The target is a tetratricopeptide repeat-containing protein from Flavobacteriaceae.

Target sequence: MNREDFFESLDADNPPEDFAPALKVLWHDAQEDWEAAHDIAQDMPDNLGSWLHGYLHLKEGDRWNAAYWYRQANQPFPESGITAEFDRLLEYLLNT

Starting nanobody, numbered sequentially along the chain: QVQLVESGGGLVQAGGSLRLSCAASGFTFIPLRDRWYRQAPGKEREWVAAIKVSSGETYYADSVKGRFTISRDNAKNTVYLQMNSLKPEDTAVYYCNVFAVYRGIRAVRYWGQGTQVTVSA

Structure prediction before any mutation:
């Protein structure tokens, strides 16, 4: 699946059932549904879950909490803004 | 700021044809799918046709298949609805709708203000 396919999926009411949890987080985030995105991310046990969790706190302006989760994820704290970080996450997910 | 302007509506006799246009203006969005809807007096808005911007793939409601054709001019950022073999039951206000990505991360939908199509017996 490519970037265009991801964005076209946003036209539906629900994420595609075959999306992995991480991709569903970004799907809900792109719909501006922070709580649905956060609910999935907080239940993910791995470093990818921590990365998404940190991103969502960064988006809401909670930089202290975001920094904690970025450390847990072993990911650099973003310096290029929220749009660039969304893009970095999406490209990561689409290439793995 | 995105603006959608429909045009091409009017009065036509049954069996006739009209071509609707919807010109999109503004920047900072990437259109993915354009749609036409219609709303007859006293009825709910109903979907008519859609086109995927990337592939050009088209889709139609059963009531208009074979009579209506949706198309897009990507250079003009304009979507068209060619309506042939018009029937009185096609009388409605026709709306274009654009599904797009705003600022690279946000799903957005824009609506035009509508154009009247009246088909007389």
């Amino acid at each position: 699946m490519n970037r265009e396919d991801f964005f076209e999926s946003l036209d539906a009411d629900n994420p595609p059932e075959d999306f992995a949890p991480a991709l569903k987080v970004l799907w809900h985030d792109a719909q501006e549904d922070w709580e649905a995105a956060h609910d999935i991310a907080q239940d993910m046990p791995d470093n990818l879950g921590s990365w998404l969790h940190g991103y969502l706190h960064l988006k809401e302006g909670d930089r202290w909490n975001a920094a904690y989760w970025y450390r847990q994820a072993n990911q650099p704290f973003p310096e290029s803004g929220i749009t660039a970080e969304f893009d970095r996450l999406l490209e990561y997910l689409l290439n793995t | 700021q995105v603006q959608l302007v429909e045009s091409g509506g009017g009065l036509v006799q049954a069996g006739g044809s009209l071509r609707l246009s919807c010109a999109a203006s503004g920047f900072t969005f990437i259109p993915l799918r354009d749609r036409w809807y219609r709303q007859a007096p006293g009825k709910e808005r109903e979907w008519v046709a859609a086109i995927k911007v990337s592939s050009g793939e088209t889709y139609y409601a059963d009531s208009v298949k074979g009579r209506f054709t949706i198309s897009r001019d990507n250079a003009k950022n304009t979507v068209y609805l060619q309506m042939n073999s018009l029937k009185p039951e096609d009388t409605a206000v026709y709306y274009c709708n654009v599904f797009a990505v705003y600022r690279g991360i946000r799903a957005v939908r824009y609506w035009g203000q509508g154009t009247q199509v009246t088909v007389s017996a």

Every structure and binding effect described here is computed rather than measured.

## Trial 1: Phe99 and Arg106

Do isoleucine in place of Phe99 and histidine in place of Arg106, in the binder's CDR3 loop, improve, impair or maintain binding? They likely impair it severely. In the starting design, Phe99 rests against target Leu10 and Asp11, and Arg106 against target Glu32. The variant cannot be placed reliably, and neither edit can be singled out. The starting design remains the incumbent, the best so far.

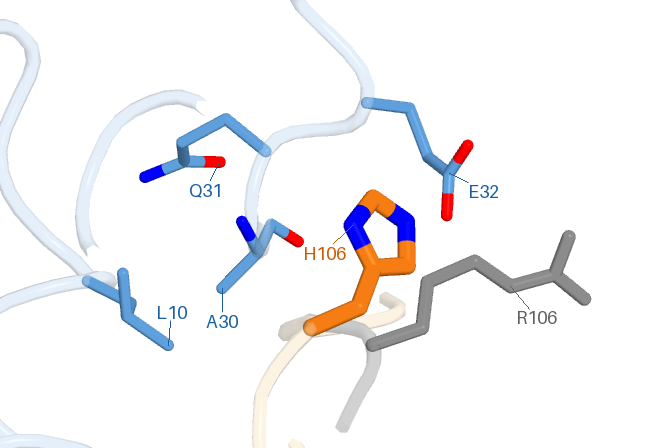
Histidine (orange) in place of Arg106 (gray), overlaid on the incumbent's pose near target Leu10, Ala30, Gln31 and Glu32 (blue). Dashes in these pictures mark polar contacts in a single prediction; the text goes by what most predictions agree on, which may be fewer bonds.

## Trial 2: Ile105 and Ala107

What's the verdict on leucine in place of Ile105 and tryptophan in place of Ala107? Unfavourable, with weaker predicted binding. In CDR3, Ile105 lies against target Thr83 and Phe86, while Ala107 touches target Leu10 and shares a backbone hydrogen bond with target Ala30. Tryptophan may be too bulky here, though the variant's position is uncertain.

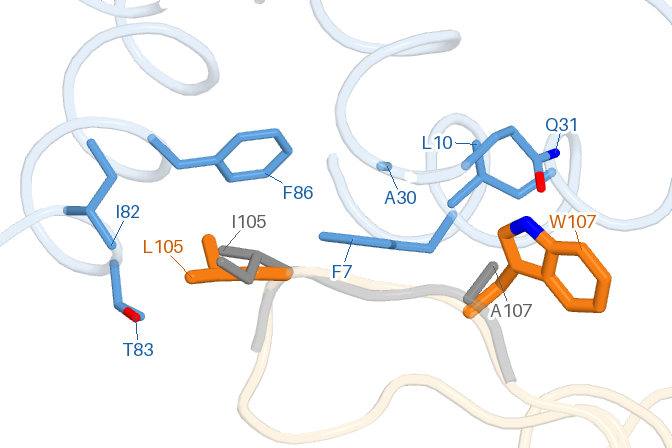
Leucine and tryptophan in place of Ile105 and Ala107, overlaid near target Leu10, Ala30, Thr83 and Phe86.

## Trial 3: Arg103

What's the binding outcome of isoleucine in place of Arg103? A predicted reduction. This CDR3 arginine only grazes target Thr83, and the variant has no dependable pose, so contacts leave the loss unexplained.

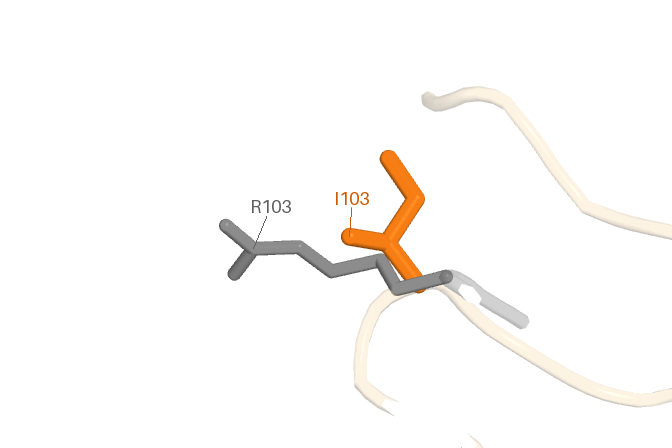
Isoleucine in place of binder Arg103.

## Trial 4: Gly104

Does valine in place of Gly104 improve recognition of the target? No, predicted recognition worsens. This CDR3 glycine hydrogen-bonds through its backbone to target Arg3. Valine's contacts are unresolved, but its branched side chain may disfavour a loop shape that glycine allows.

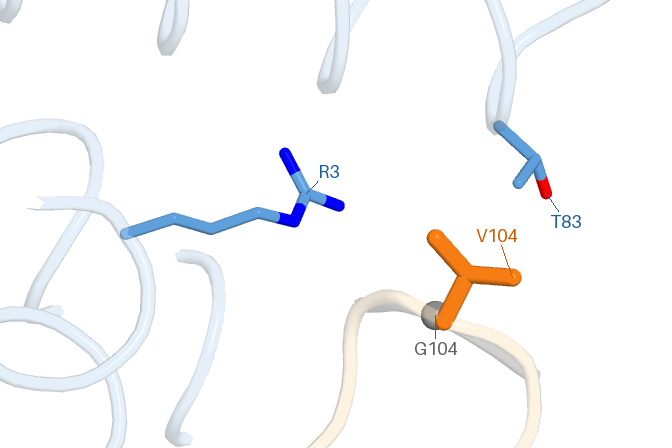
Valine in place of Gly104, near target Arg3 and Thr83.

## Trial 5: Arg33 and Ile105

Do histidine in place of Arg33 and threonine in place of Ile105 improve, impair or maintain binding? They likely maintain it, and the incumbent stays. In CDR1, Arg33's salt bridge to target Asp11 becomes a hydrogen bond. Threonine, branched like isoleucine, still meets target Thr83 and Phe86.

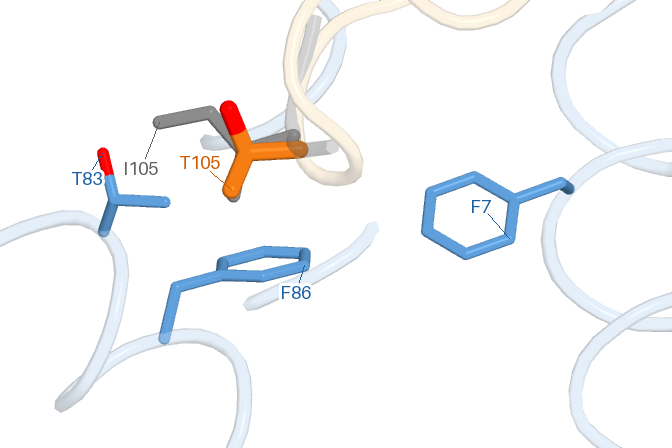
Threonine in place of Ile105, near target Phe7, Thr83 and Phe86.

## Trial 6: Arg33

What's the verdict on glycine in place of Arg33? Unfavourable: modelled binding weakens. No clear pose emerges, but unlike arginine or histidine, glycine has no side chain to offer target Asp11, which may explain the loss.

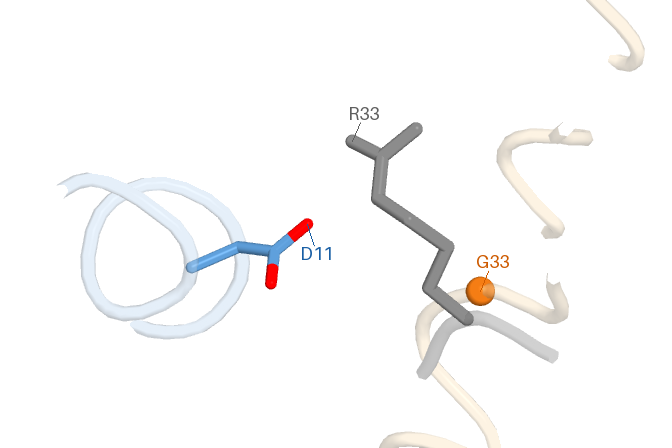
Glycine in place of Arg33, near target Asp11.

## Trial 7: Lys52

What's the binding outcome of leucine in place of Lys52? A large predicted reduction. This CDR2 lysine lies along target Glu8 and forms a salt bridge with it. The variant's placement is uncertain, but losing that charge pair is a plausible cause.

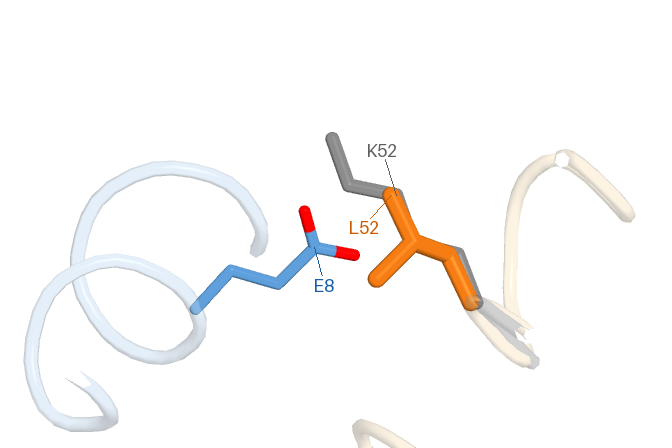
Leucine in place of Lys52, overlaid near target Glu8.

## Trial 8: Leu32, Ser54 and Tyr102

Do tyrosine in place of Leu32, arginine in place of Ser54 and aspartate in place of Tyr102 improve recognition? Yes, predicted recognition improves greatly, making this the incumbent.

In CDR1, Tyr32 covers target Phe7 and Glu8, as leucine did. In CDR2, where serine hydrogen-bonded to target Glu8, the longer, positive Arg54 lies against target Glu4 and forms salt bridges with target Asp5 and Glu8. Binder Lys52 loses its hold on that Glu8, and CDR3 position 102 makes no lasting contact either way. Arginine seems well suited to this acidic helix, but the gain belongs to the edits jointly.

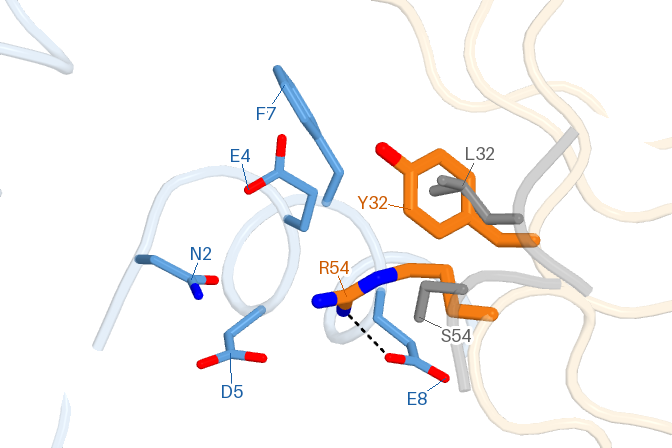
Tyrosine and arginine in place of Leu32 and Ser54, near target Glu4, Asp5, Phe7 and Glu8.

## Trial 9: Tyr32 and Phe99

Do arginine in place of Tyr32 and leucine in place of Phe99 improve, impair or maintain binding? They likely impair it severely. The edits remove aromatic rings covering target Phe7, Glu8, Leu10 and Asp11. Those flat surfaces may matter, though the replacements cannot be positioned reliably.

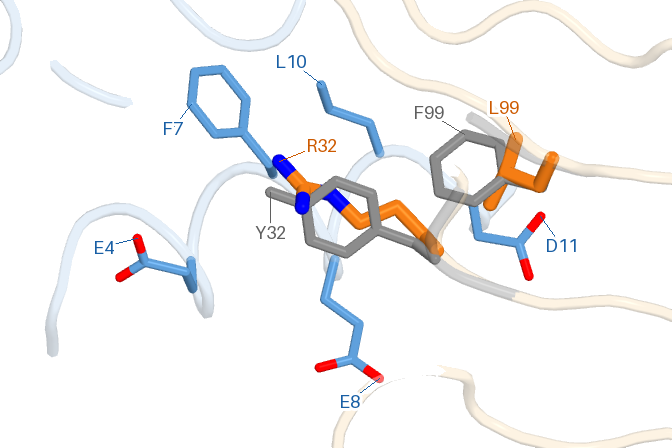
Arginine and leucine in place of Tyr32 and Phe99, overlaid near target Phe7, Glu8, Leu10 and Asp11.

## Trial 10: Tyr32, Gly104 and Arg106

What's the verdict on leucine in place of both Tyr32 and Gly104, with lysine in place of Arg106? Unfavourable, with much weaker predicted binding. In the incumbent, Tyr32 covers target Phe7 and Glu8, Gly104 brushes target Thr83, and Arg106 forms a salt bridge with target Glu32. Lysine keeps the charge, but without a trustworthy pose the cause stays open.

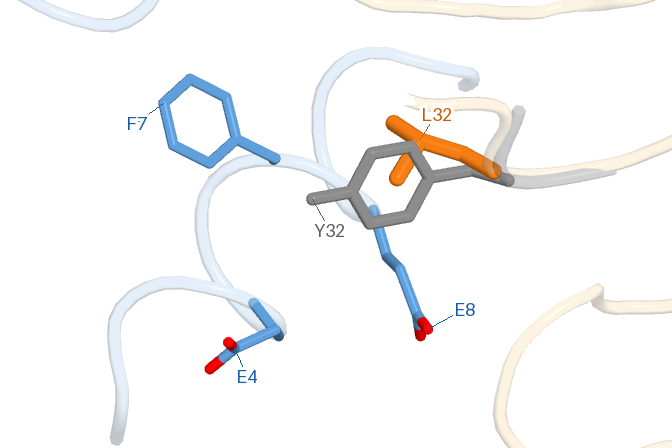
Leucine in place of Tyr32, near target Glu4, Phe7 and Glu8.

## Trial 11: Arg33 and Arg35

What's the binding outcome of asparagine in place of Arg33 and histidine in place of Arg35? A large predicted reduction. Both CDR1 arginines form salt bridges with target Asp11, and Arg33 also reaches target Glu8. The new contacts are unknown, but shorter, largely neutral side chains probably serve these acids poorly.

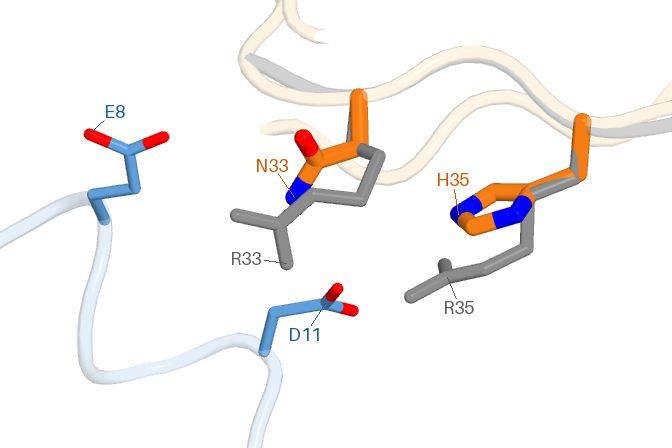
Asparagine and histidine in place of Arg33 and Arg35, overlaid near target Glu8 and Asp11.

## Trial 12: Arg103

Does proline in place of Arg103 improve recognition? Yes, modelled recognition improves, and the edit joins the incumbent. Both residues merely skim target Thr83, so contacts don't explain it. Since isoleucine hurt here earlier, proline's backbone rigidity is a likelier reason than removal of the charge.

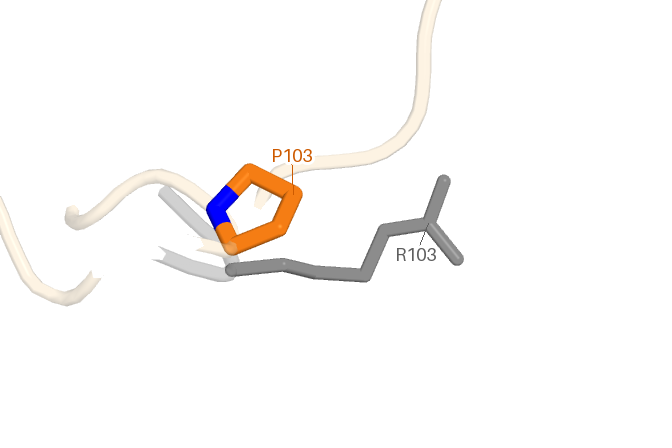
Proline in place of binder Arg103.

## Trial 13: Ile30 and Val108

Do threonine in place of Ile30 and arginine in place of Val108 improve, impair or maintain binding? They likely improve it, and both carry forward. Neither position, in CDR1 and CDR3 respectively, touches the target consistently before or after. Extra positive charge may suit the acidic surface, but that is conjecture.

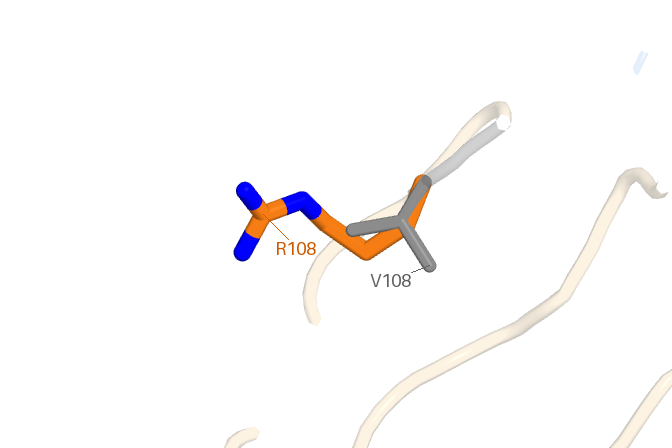
Arginine in place of binder Val108.

## Trial 14: Tyr32, Arg35 and Arg106

What's the verdict on phenylalanine in place of Tyr32, lysine in place of Arg35 and serine in place of Arg106? Unfavourable: predicted binding falls sharply. Phenylalanine keeps the ring packing but lacks the hydrogen bond Tyr32 now makes to target Glu4. Lysine retains the salt bridge to target Asp11, while serine trades the one to target Glu32 for a hydrogen bond. These modest changes may add up.

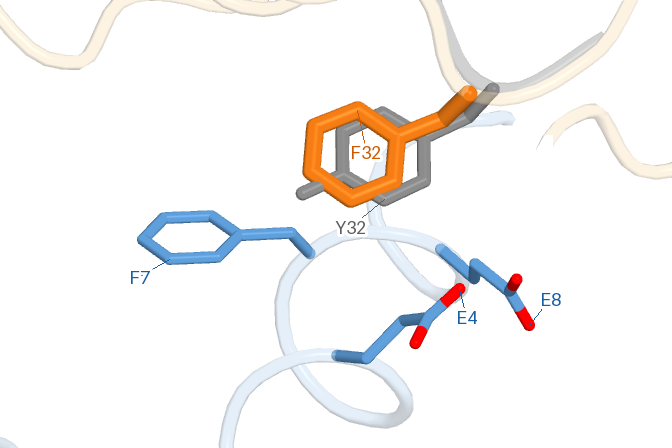
Phenylalanine in place of Tyr32, near target Glu4, Phe7 and Glu8.

## Trial 15: Phe29

What's the binding outcome of glycine in place of Phe29? A predicted improvement, giving a new incumbent. Neither residue at this CDR1 position holds a stable target contact, but binder Arg54 gains a hydrogen bond to the backbone of target Glu4. Glycine may let the neighbouring loops settle differently.

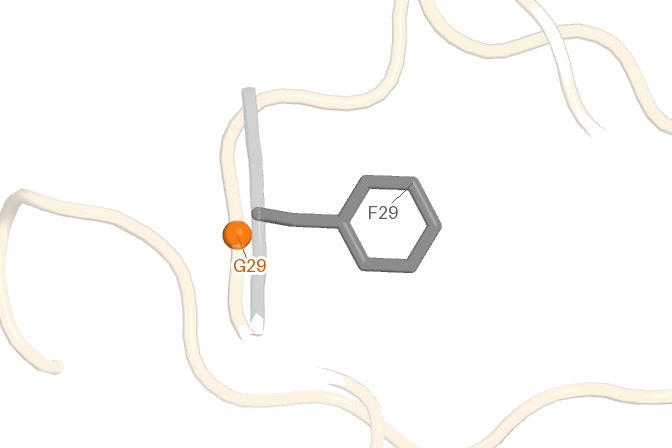
Glycine in place of binder Phe29.

## Trial 16: Tyr32

Does leucine in place of Tyr32 improve recognition? No, predicted recognition worsens greatly. Tyrosine spans target Glu4, Phe7 and Glu8 and hydrogen-bonds to Glu4, whereas leucine reaches only Phe7. Binder Arg54 gains a salt bridge to target Glu4 but loses its bond to that residue's backbone and its bridge to target Glu8. Tyrosine thus appears to support Arg54 as well as gripping the helix.

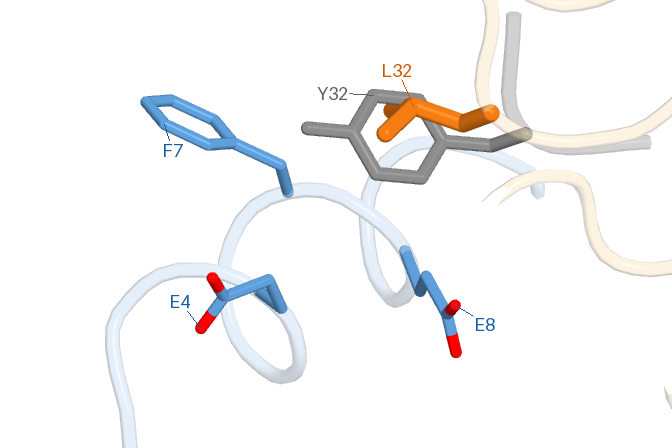
Leucine in place of Tyr32, beside target Glu4, Phe7 and Glu8.

## Trial 17: Tyr32 and Arg109

Does tryptophan in place of both Tyr32 and Arg109 improve, impair or maintain binding? It likely impairs it severely. Arg109, in CDR3, lies against target Asp11, pairing with its charge and hydrogen-bonding to its backbone. The variant's pose is unclear, but tryptophan supplies neither arginine's charge nor tyrosine's hydroxyl, and either loss could matter.

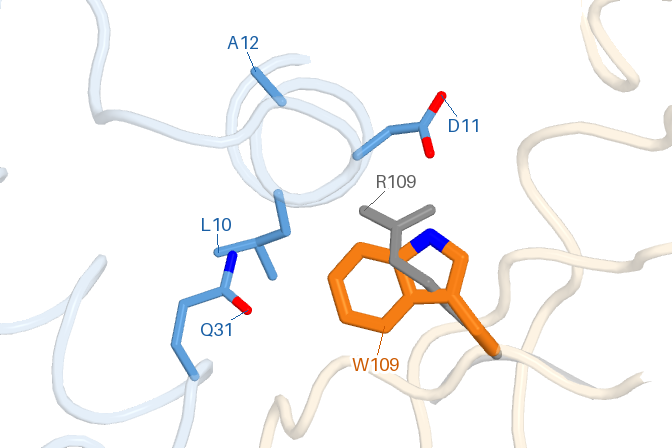
Tryptophan in place of Arg109, overlaid near target Leu10, Asp11, Ala12 and Gln31.

## What this target wants

The overall best design carries Gly29, Thr30, Tyr32, Arg54, Asp102, Pro103 and Arg108. Its interface is confidently modelled, and it is predicted to bind far better than the start.

Final sequence: QVQLVESGGGLVQAGGSLRLSCAASGFTGTPYRDRWYRQAPGKEREWVAAIKVRSGETYYADSVKGRFTISRDNAKNTVYLQMNSLKPEDTAVYYCNVFAVDPGIRARRYWGQGTQVTVSA

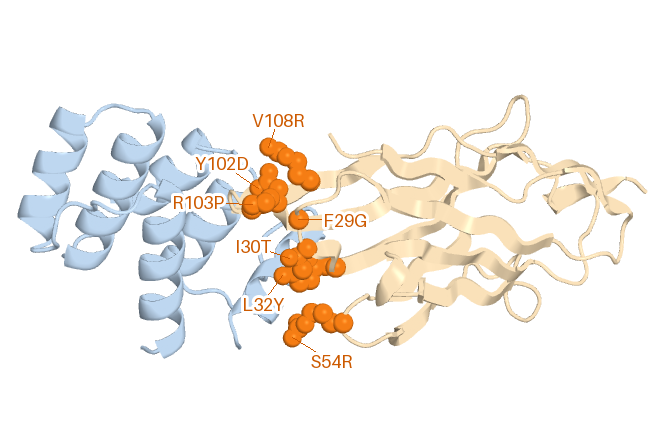
The final complex, with the target pale blue, the binder pale orange and the changed side chains as orange spheres.

The predictions favour positive side chains facing the target's acids: binder Arg33, Arg35 and Arg109 around target Asp11, and binder Arg54 at target Glu4, Asp5 and Glu8. Binder Arg106 lies against target Glu32, which in the final model forms a salt bridge with binder Arg108.

They also favour tyrosine at binder position 32, offering both a ring and a hydroxyl. Hydrophobic binder residues cover the rest: Phe99 on target Leu10, Val101 on target Phe7, and Ile105 on target Phe7, Thr83 and Phe86. The binder's small Ala107 pairs backbones with target Ala30, while its Gly29 and Pro103 seem to help indirectly.

Histidine at binder position 33 together with threonine at 105 is tolerated in the starting design. Otherwise, the predictions argue against stripping charge from salt-bridging positions, replacing Tyr32 or Phe99, or adding bulk at Gly104 or Ala107, although the evidence for Arg35, Phe99, Arg106, Ala107 and Arg109 comes only from combined edits.